# A nanobody at the active-site face of thioredoxin

A tryptophan just ahead of the two active-site cysteines was the landmark of this site on bacterial thioredoxin. Around it lay a largely nonpolar surface, an exposed stretch of loop backbone and a polar edge. All structures here were computed, and every gain or loss in binding was a prediction rather than a measurement.

Target sequence: MSDKVLHINDEQFDHEVLNSDKPVLVDFWANWCGPCKMIGPFIEELAEELPDVKFVKVDIDQNSTVATKLGVMSIPNLVLFKNGEIINRQIGALPKNELKAFIENSLN

Starting nanobody: EVQLVESGGGVVQPGGSLRLSCAASGFTFSGTSGYWYRQAAGIERELIARISSGGTAFYVDSVKGRFTISRDNSENTMYLQMNSLRAEDTGLYYCAKYAYDYARNAYIRIWGQGTLVTVSS

This is the structural model for those sequences.
């Protein structure tokens, strides 16, 4: 498990995501979601490879408030924030290289 | 196809009880979280209760102690027992569950059509 991927609760979301100086990739997931768990290792690897992006996970079964406010209706749901605003979303699991491209293309 | 159908709504006096049912049809539905939402006129749909895949229940403060969410996986049905009903509980009640979407390789939330609960004297 990488020290670079932060698991947060609803109360931490404003500070860790909205007020971040870096772009933030938020991974909305649940323990029963196989596709979510499949991309978990990719998220950890990308956190090492892309140090200019902050990586955050929110378990929707433990933390439903933010997910509801953001209209998260499917998981995995990957939401990219920059300067407190959503700049892109990806629904569903992807191979690591496509996930990396999603992040990099969204930030260019 | 995956469907959710709510039933059990109706007209009841304050202090009364109703039991809502949410019947699921389709395959591979067990083992995910289930949800009850309600929608009063002119207000956004609000979460009121959740049951985790492991059976742990969560309730918002306004219904805690009065409502009980439960599930019968063998019948593929979720329930909401509503006691001590109040006028402010009036609204459309929706159930929701996650279903696997092969095309997206994701779980997506699906909704029922809603069942109306009216609490009036």
């Amino acid at each position: 498990m990488s020290d670079k991927v932060l698991h947060i609760n609803d109360e931490q979301f404003d500070h860790e995501v909205l007020n971040s100086d870096k772009p933030v990739l938020v991974d909305f997931w649940a323990n029963w979601c196989g596709p979510c768990k499949m991309i978990g290792p990719f998220i950890e690897e990308l956190a090492e490879e892309l140090p200019d992006v902050k990586f955050v996970k929110v378990d929707i079964d433990q933390n439903s408030t933010v997910a509801t406010k953001l209209g998260v209706m499917s998981i995995p749901n990957l939401v990219l924030f920059k300067n407190g605003e959503i700049i892109n979303r990806q629904i569903g699991a992807l191979p690591k290289n496509e996930l990396k491209a999603f992040i990099e293309n969204s930030l260019n | 196809e995956v469907q959710l159908v709510e039933s059990g709504g109706g007209v009841v006096q304050p202090g009364g009880s109703l039991r809502l049912s949410c019947a699921a049809s389709g395959f591979t539905f067990s083992g995910t979280s289930g949800y009850w939402y309600r929608q009063a006129a002119g207000i956004e749909r609000e979460l009121i209760a959740r049951i985790s895949s492991g059976g742990t229940a969560f309730y918002v403060d306004s219904v805690k102690g009065r409502f009980t969410i439960s599930r019968d996986n063998s019948e593929n049905t979720m329930y909401l027992q509503m006691n001590s009903l109040r006028a402010e509980d009036t609204g459309l009640y929706y159930c929701a569950k996650y279903a696997y979407d092969y095309a997206r390789n994701a779980y997506i939330r699906i909704w029922g059509q809603g069942t109306l609960v009216t609490v009036s004297s």

Residues were numbered sequentially along each chain, not by an antibody scheme. At the start, the binder's CDR3 covered target Trp32 and Pro35 and paired with the backbone of target Met73 and Ile75. CDR1 and CDR2 also met Trp32 and reached the polar edge at target Asp61 and Ser64. Each step was made from the best design so far, the baseline, and compared with it.

## CDR3 around target Trp32 and Pro35

Step 1 was Asn105Val/Tyr107Asn in CDR3. Asn105 had rested on target Pro35 and paired with the backbone of Ala93, while Tyr107 had covered target Trp32, Cys33 and Pro35 and paired with the backbone of Ile75. Predicted binding was far weaker, and the variant could not be placed reliably. Backbone bonds need no particular side chain, so the missing aromatic ring was a plausible cause, though neither substitution was isolated.

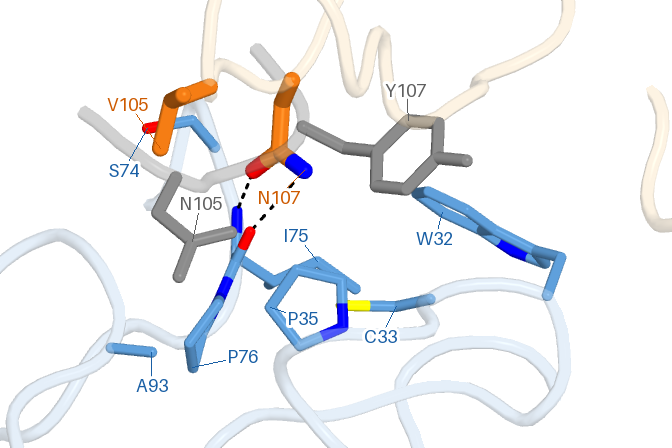
Asn105Val/Tyr107Asn, with old side chains in gray, new ones in orange and target residues, including Trp32, Pro35, Ile75 and Ala93, in blue. Only one of the repeated predictions is pictured each time, with dashes for its possible hydrogen bonds; only those that persist from model to model count as bonds in the text.

Step 2, Arg104Tyr/Tyr107Gly, changed the same tyrosine and a CDR3 arginine that had grazed target Ile91, Gly92 and Ala93. The pair ranked far worse, with no dependable binding mode. Glycine probably left the Trp32 patch uncovered and loosened the loop, and a tyrosine at 104 did not compensate.

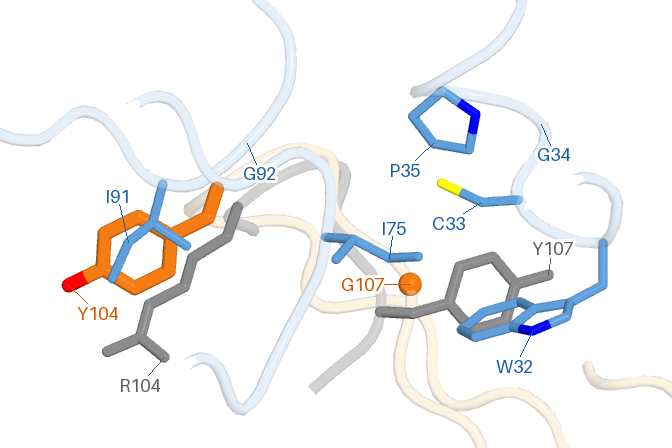
Arg104Tyr/Tyr107Gly beside target Trp32, Pro35, Ile75 and Ile91.

In step 3, Tyr98Thr replaced a CDR3 ring that had nestled among target Trp32, Ile60, Ser74 and Ile75. This substitution alone was predicted to impair binding severely, and no convincing complex emerged. Threonine was probably too short to fill the mostly hydrophobic space between those target loops.

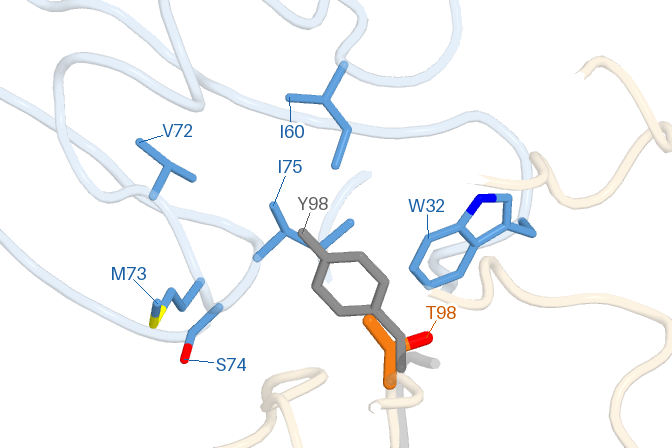
Tyr98Thr among target Trp32, Ile60, Ser74 and Ile75.

Step 4 was Thr32Gln/Tyr107Trp. Binder Thr32, in CDR1, had leaned on target Trp32, which the Tyr107 ring also covered. The variant ranked worse. Gln32 still met the tryptophan, and Trp107 kept target Trp32, Cys33 and the Ile75 backbone bond but lost its packing against Pro35. Binder Ser53 also came away from Trp32, although Arg50 and Arg109 gained contacts with target Asp61 and Val72, respectively. An aromatic ring at 107 seemed able to preserve the pose, but either the larger indole or the glutamine could have fitted less well.

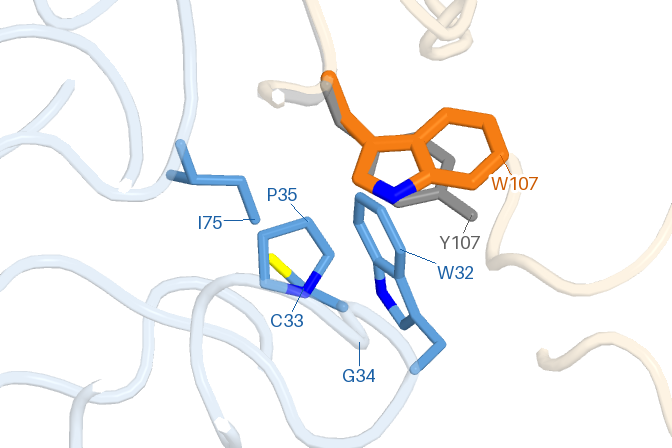
Tyr107Trp against target Trp32, Cys33, Pro35 and Ile75.

Step 5, Tyr35Val/Tyr107Thr, exchanged the ring at 107 along with a CDR1 tyrosine that had only brushed target Ile60 and Asp61. The modelled interface deteriorated sharply, leaving the binder's position uncertain. The small branched side chains probably could not replace the surface of the rings.

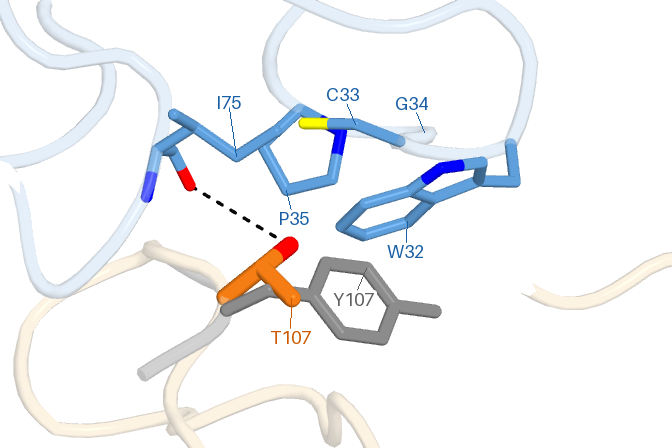
Tyr107Thr near target Trp32, Cys33, Pro35 and Ile75.

In step 6, Ser53Val/Tyr107Ile altered CDR2 and CDR3 residues that had both touched target Trp32. It was expected to hurt badly and gave no trustworthy pose. Hydrophobicity at 107 seemed a poor substitute for a flat ring, although Val53 may have contributed. The starting design remained the baseline.

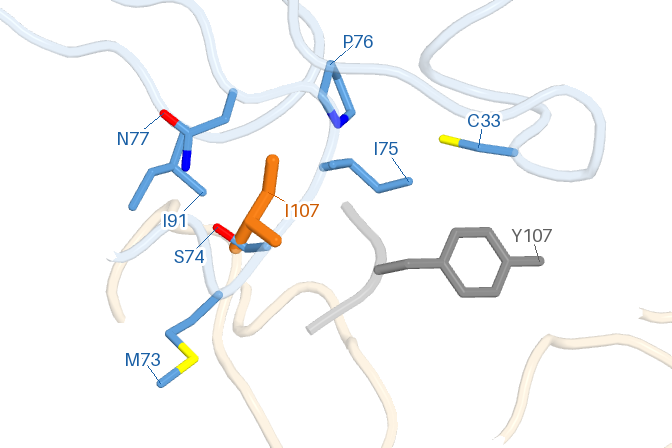
Tyr107Ile, with the variant laid onto the earlier design's pose, near target Cys33, Ser74, Ile75 and Pro76.

## The rim and the target's Met73 loop

Step 7 made Thr56Ser in CDR2, where threonine had no lasting contact with the target. Predicted binding was stronger, and the variant became the baseline. Ser56 made no lasting contact either, but the backbone of binder Ser53 gained a hydrogen bond to target Asp61. Removing a methyl group may have let the loop settle differently, an indirect effect at most.

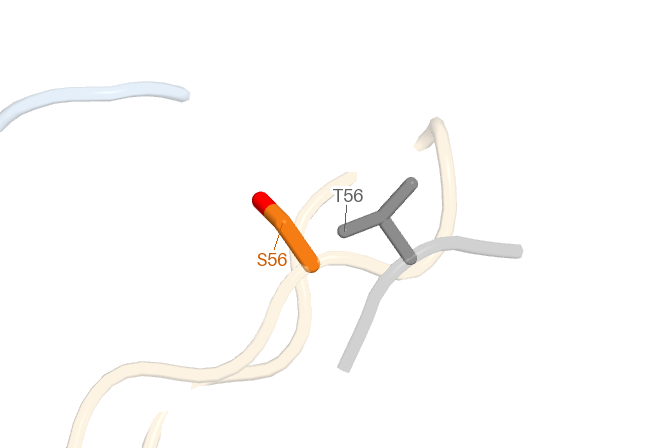
Thr56Ser, with no target residue close enough to be drawn.

Step 8, Arg104Leu, removed a CDR3 charge that had skirted target Ile91 and Gly92. The ranking was essentially unchanged, and Arg104 stayed. Leucine was just as peripheral. Elsewhere, hydrogen bonds appeared from binder Ser33, Tyr35 and Asn105 to target Trp32, Asp61 and Ala93, respectively, while CDR2 lost contacts with target Asp61 and Ser64. These shifts may have cancelled out.

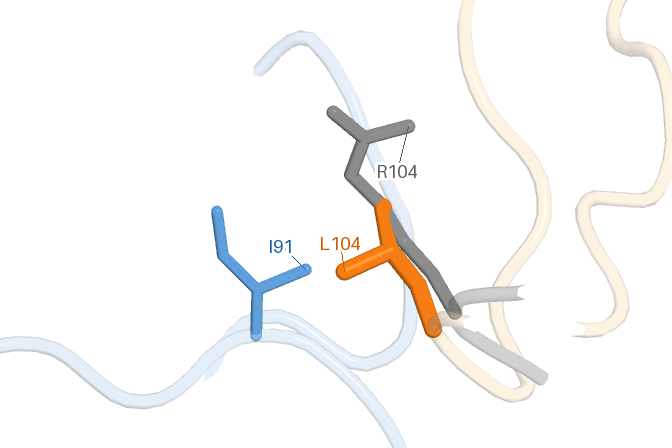
Arg104Leu beside target Ile91.

Step 9 was Thr32Met/Arg109Trp. Binder Thr32 had touched target Trp32, and Arg109 in CDR3 had lain along target Met73, backbone bonded to backbone. The variant ranked far worse, and its placement was unresolved. Either bulky replacement could have crowded the interface.

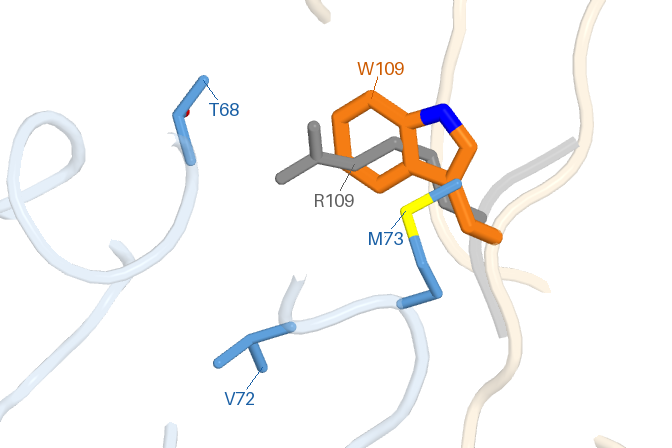
Arg109Trp near target Thr68, Val72 and Met73.

## The Asp61 edge and the neighbouring aromatic patch

In step 10, Ser33Ala/Ala106Ser changed a CDR1 serine that had hydrogen-bonded to target Asp61 and a CDR3 alanine in light contact with target Pro35, Ile75, Pro76 and Gly92. The pair was predicted to improve binding and was carried forward. Both new residues made only glancing contacts, and position 33 lost its hydrogen bond. However, binder Arg50 gained one to the backbone of target Gln62, and Tyr107 another to the backbone of target Trp32. A small reseating of the binder may have explained the gain, which could not be assigned to either substitution.

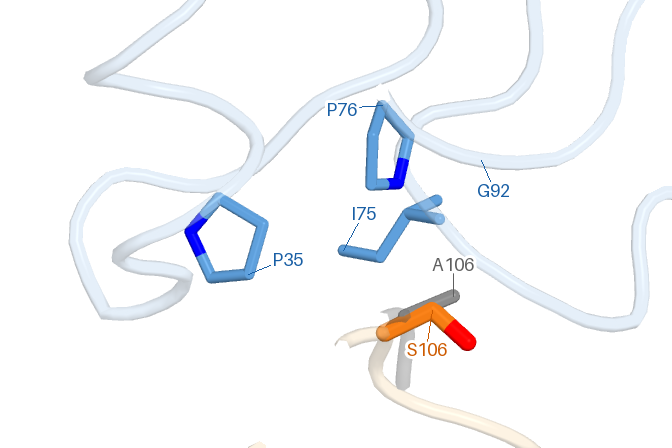
Ala106Ser near target Pro35, Ile75, Pro76 and Gly92.

Step 11 was Ser52His/Tyr98Leu. Ser52 in CDR2 had sat against target Asp61, and Tyr98 against target Trp32, Ile60, Met73 and Ser74. Predicted binding was much weaker, with no credible arrangement of the complex. Together with step 3, this suggested that position 98 needed the reach of its ring, though histidine might also have crowded Asp61.

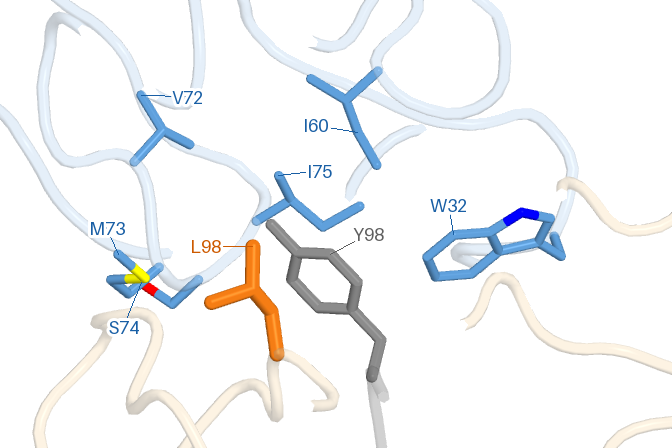
Tyr98Leu, with the variant laid onto the earlier design's pose, among target Trp32, Ile60, Met73 and Ser74.

Step 12 combined Ser56Leu/Tyr107Asn. Ser56 had by then just reached target Gln62, while Tyr107 had covered target Trp32 and Cys33 and bonded to the backbones of Trp32 and Ile75. The modelled interface deteriorated greatly, and no reliable contacts could be read. As in step 1, asparagine probably offered hydrogen bonding without the length or flat surface of tyrosine.

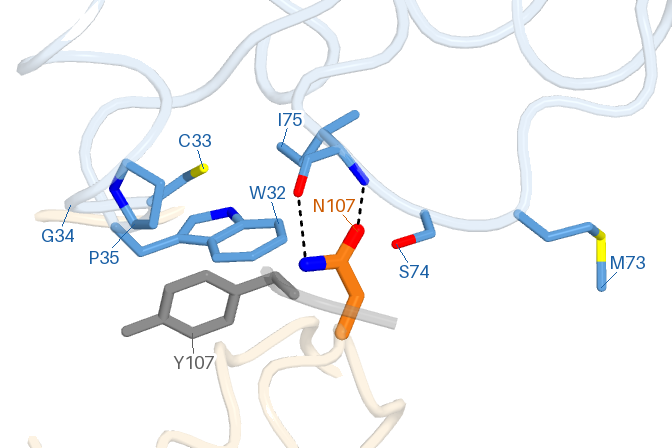
Tyr107Asn beside target Trp32, Cys33, Pro35 and Ile75.

## CDR3 at target Ser74 and CDR2 at target Ser64

Step 13 was Ser106Arg/Arg109Gln in CDR3. Ser106 had skimmed target Pro35, Ile75 and Pro76, and Arg109 had held target Met73 through packing and a backbone bond. The variant ranked better and became the baseline. Arg106 hydrogen-bonded to target Ser74 and lay against Ile91, while Gln109 kept both kinds of contact with Met73. The backbone of binder Tyr107 also gained a bond to Ser74, as Ile108 eased away from it. The longer reach at 106 was a plausible reason, but Gln109 could equally have contributed.

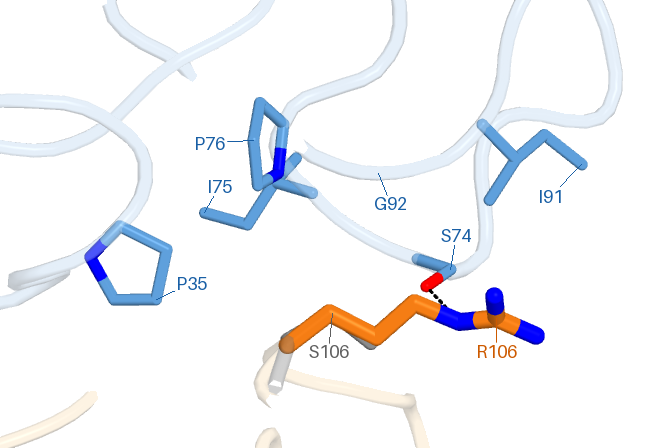
Ser106Arg near target Ser74, Pro76 and Ile91.

Step 14, Arg106Leu/Ile108Val, replaced the arginine spanning target Ser74 and Ile91 and an isoleucine at the fringe of target Met73 and Ser74. Predicted binding was about the same, so the baseline stood. Leu106 made only light contacts and the Tyr107 backbone lost its Ser74 bond, but Val108 settled against Ser74. That packing may have offset the lost hydrogen bonds, or they may have been worth little.

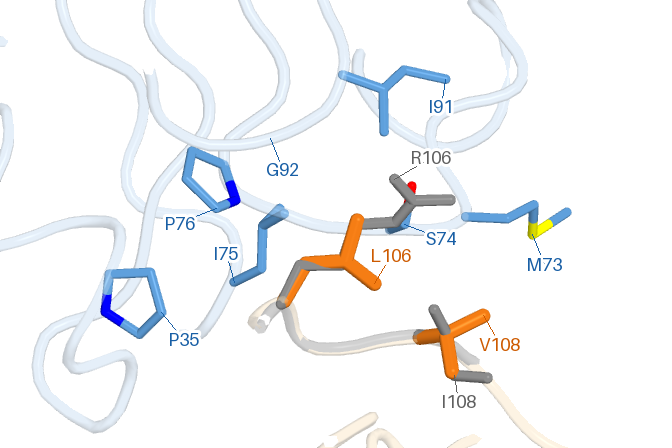
Arg106Leu/Ile108Val beside target Met73, Ser74 and Ile91.

In step 15, Arg50Tyr changed a CDR2 arginine that had lain against target Gln62 and hydrogen-bonded to Ser64 and the backbones of Asp61 and Gln62. The substitution was expected to hurt greatly. The binder adopted a different pose, with Tyr50 against target Met38, Ala93 and Leu94. A guanidinium group can donate hydrogen bonds to several oxygens at once, and a tyrosine hydroxyl probably could not anchor this edge in the same way.

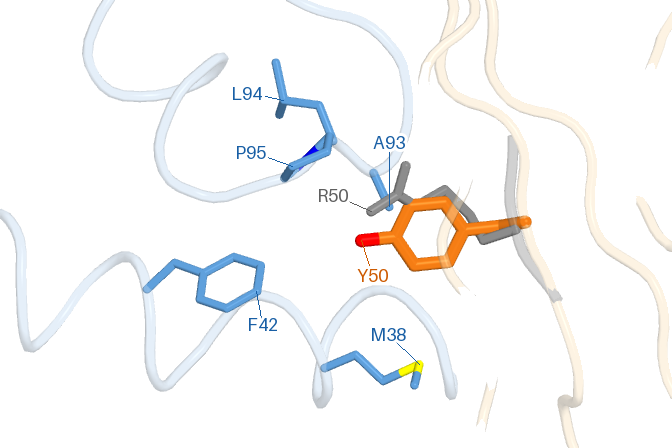
Arg50Tyr, with the old binder laid onto the new pose, near target Met38, Ala93 and Leu94.

Step 16 was Arg106Tyr/Ile108Val, again starting from Arg106 on target Ser74 and Ile91 and Ile108 loosely beside Met73 and Ser74. It ranked level with the baseline and was not kept. Tyr106 rested on Ser74 and Ile91, Val108 stayed marginal, and the Tyr107 backbone bond to Ser74 disappeared. Position 106 thus seemed not to require a positive charge.

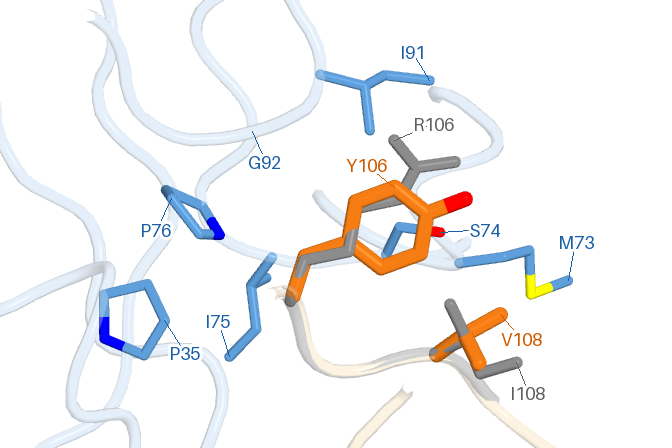
Arg106Tyr/Ile108Val near target Met73, Ser74 and Ile91.

Step 17, Arg50Ser/Ser53Ile, altered the CDR2 arginine bonded to target Asp61, Gln62 and Ser64, and a serine that had bonded to Asp61 through both side chain and backbone. The pair was predicted to impair binding severely. The pose changed, with Ser50 scarcely reaching target Ala93 and Ile53 lying against Ile91 and pairing with its backbone. Loss of the polar anchor was the likely cause, in line with step 15.

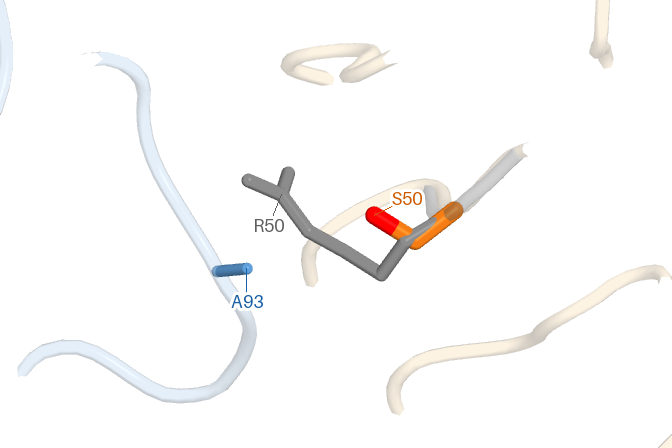
Arg50Ser, with the old binder laid onto the new pose, beside target Ala93.

## The whole interface

The best design came from step 13. It carried Ser33Ala/Thr56Ser/Ala106Arg/Arg109Gln, ranked far better than the start and had a confidently predicted interface.

Final nanobody: EVQLVESGGGVVQPGGSLRLSCAASGFTFSGTAGYWYRQAAGIERELIARISSGGSAFYVDSVKGRFTISRDNSENTMYLQMNSLRAEDTGLYYCAKYAYDYARNRYIQIWGQGTLVTVSS

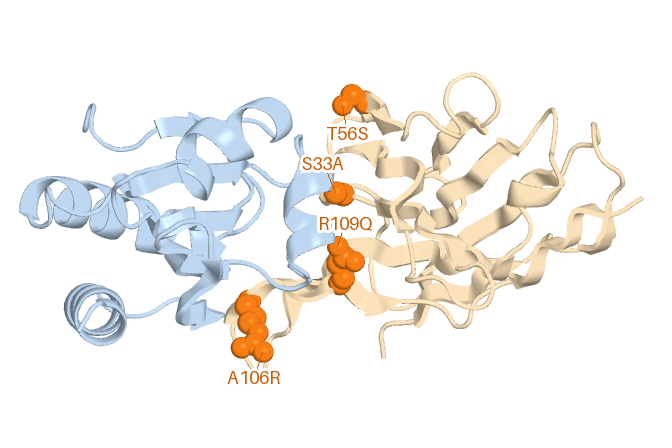
The final complex, with the target in pale blue, the binder in pale orange and side chains that differ from the start as orange spheres.

The predictions favored aromatic rings around target Trp32, with binder Tyr98 reaching toward Ile60 and Tyr107 covering Cys33. Only Tyr98 was tested alone, but every variant lacking Tyr107 ranked worse, the one with tryptophan least so. The backbones of binder residues 107 and 109 paired with target Ile75 and Met73, while binder Tyr100 and Asn105 covered target Pro35 and Trp111 met Met73. At the polar edge, the models favored Arg50 as a hydrogen-bond donor, with the small binder residues Ser52 and Ser53 beside target Asp61.

Serine was preferred to threonine at binder position 56, and Ala33, Arg106 and Gln109 were favored as members of pairs. Positions 104, 106 and 108 left room for variation. The changes to avoid, on these predictions, were nonaromatic residues at 98 or 107, loss of Arg50 and, less certainly because they were never isolated, added bulk at binder positions 32, 52, 53 or 109.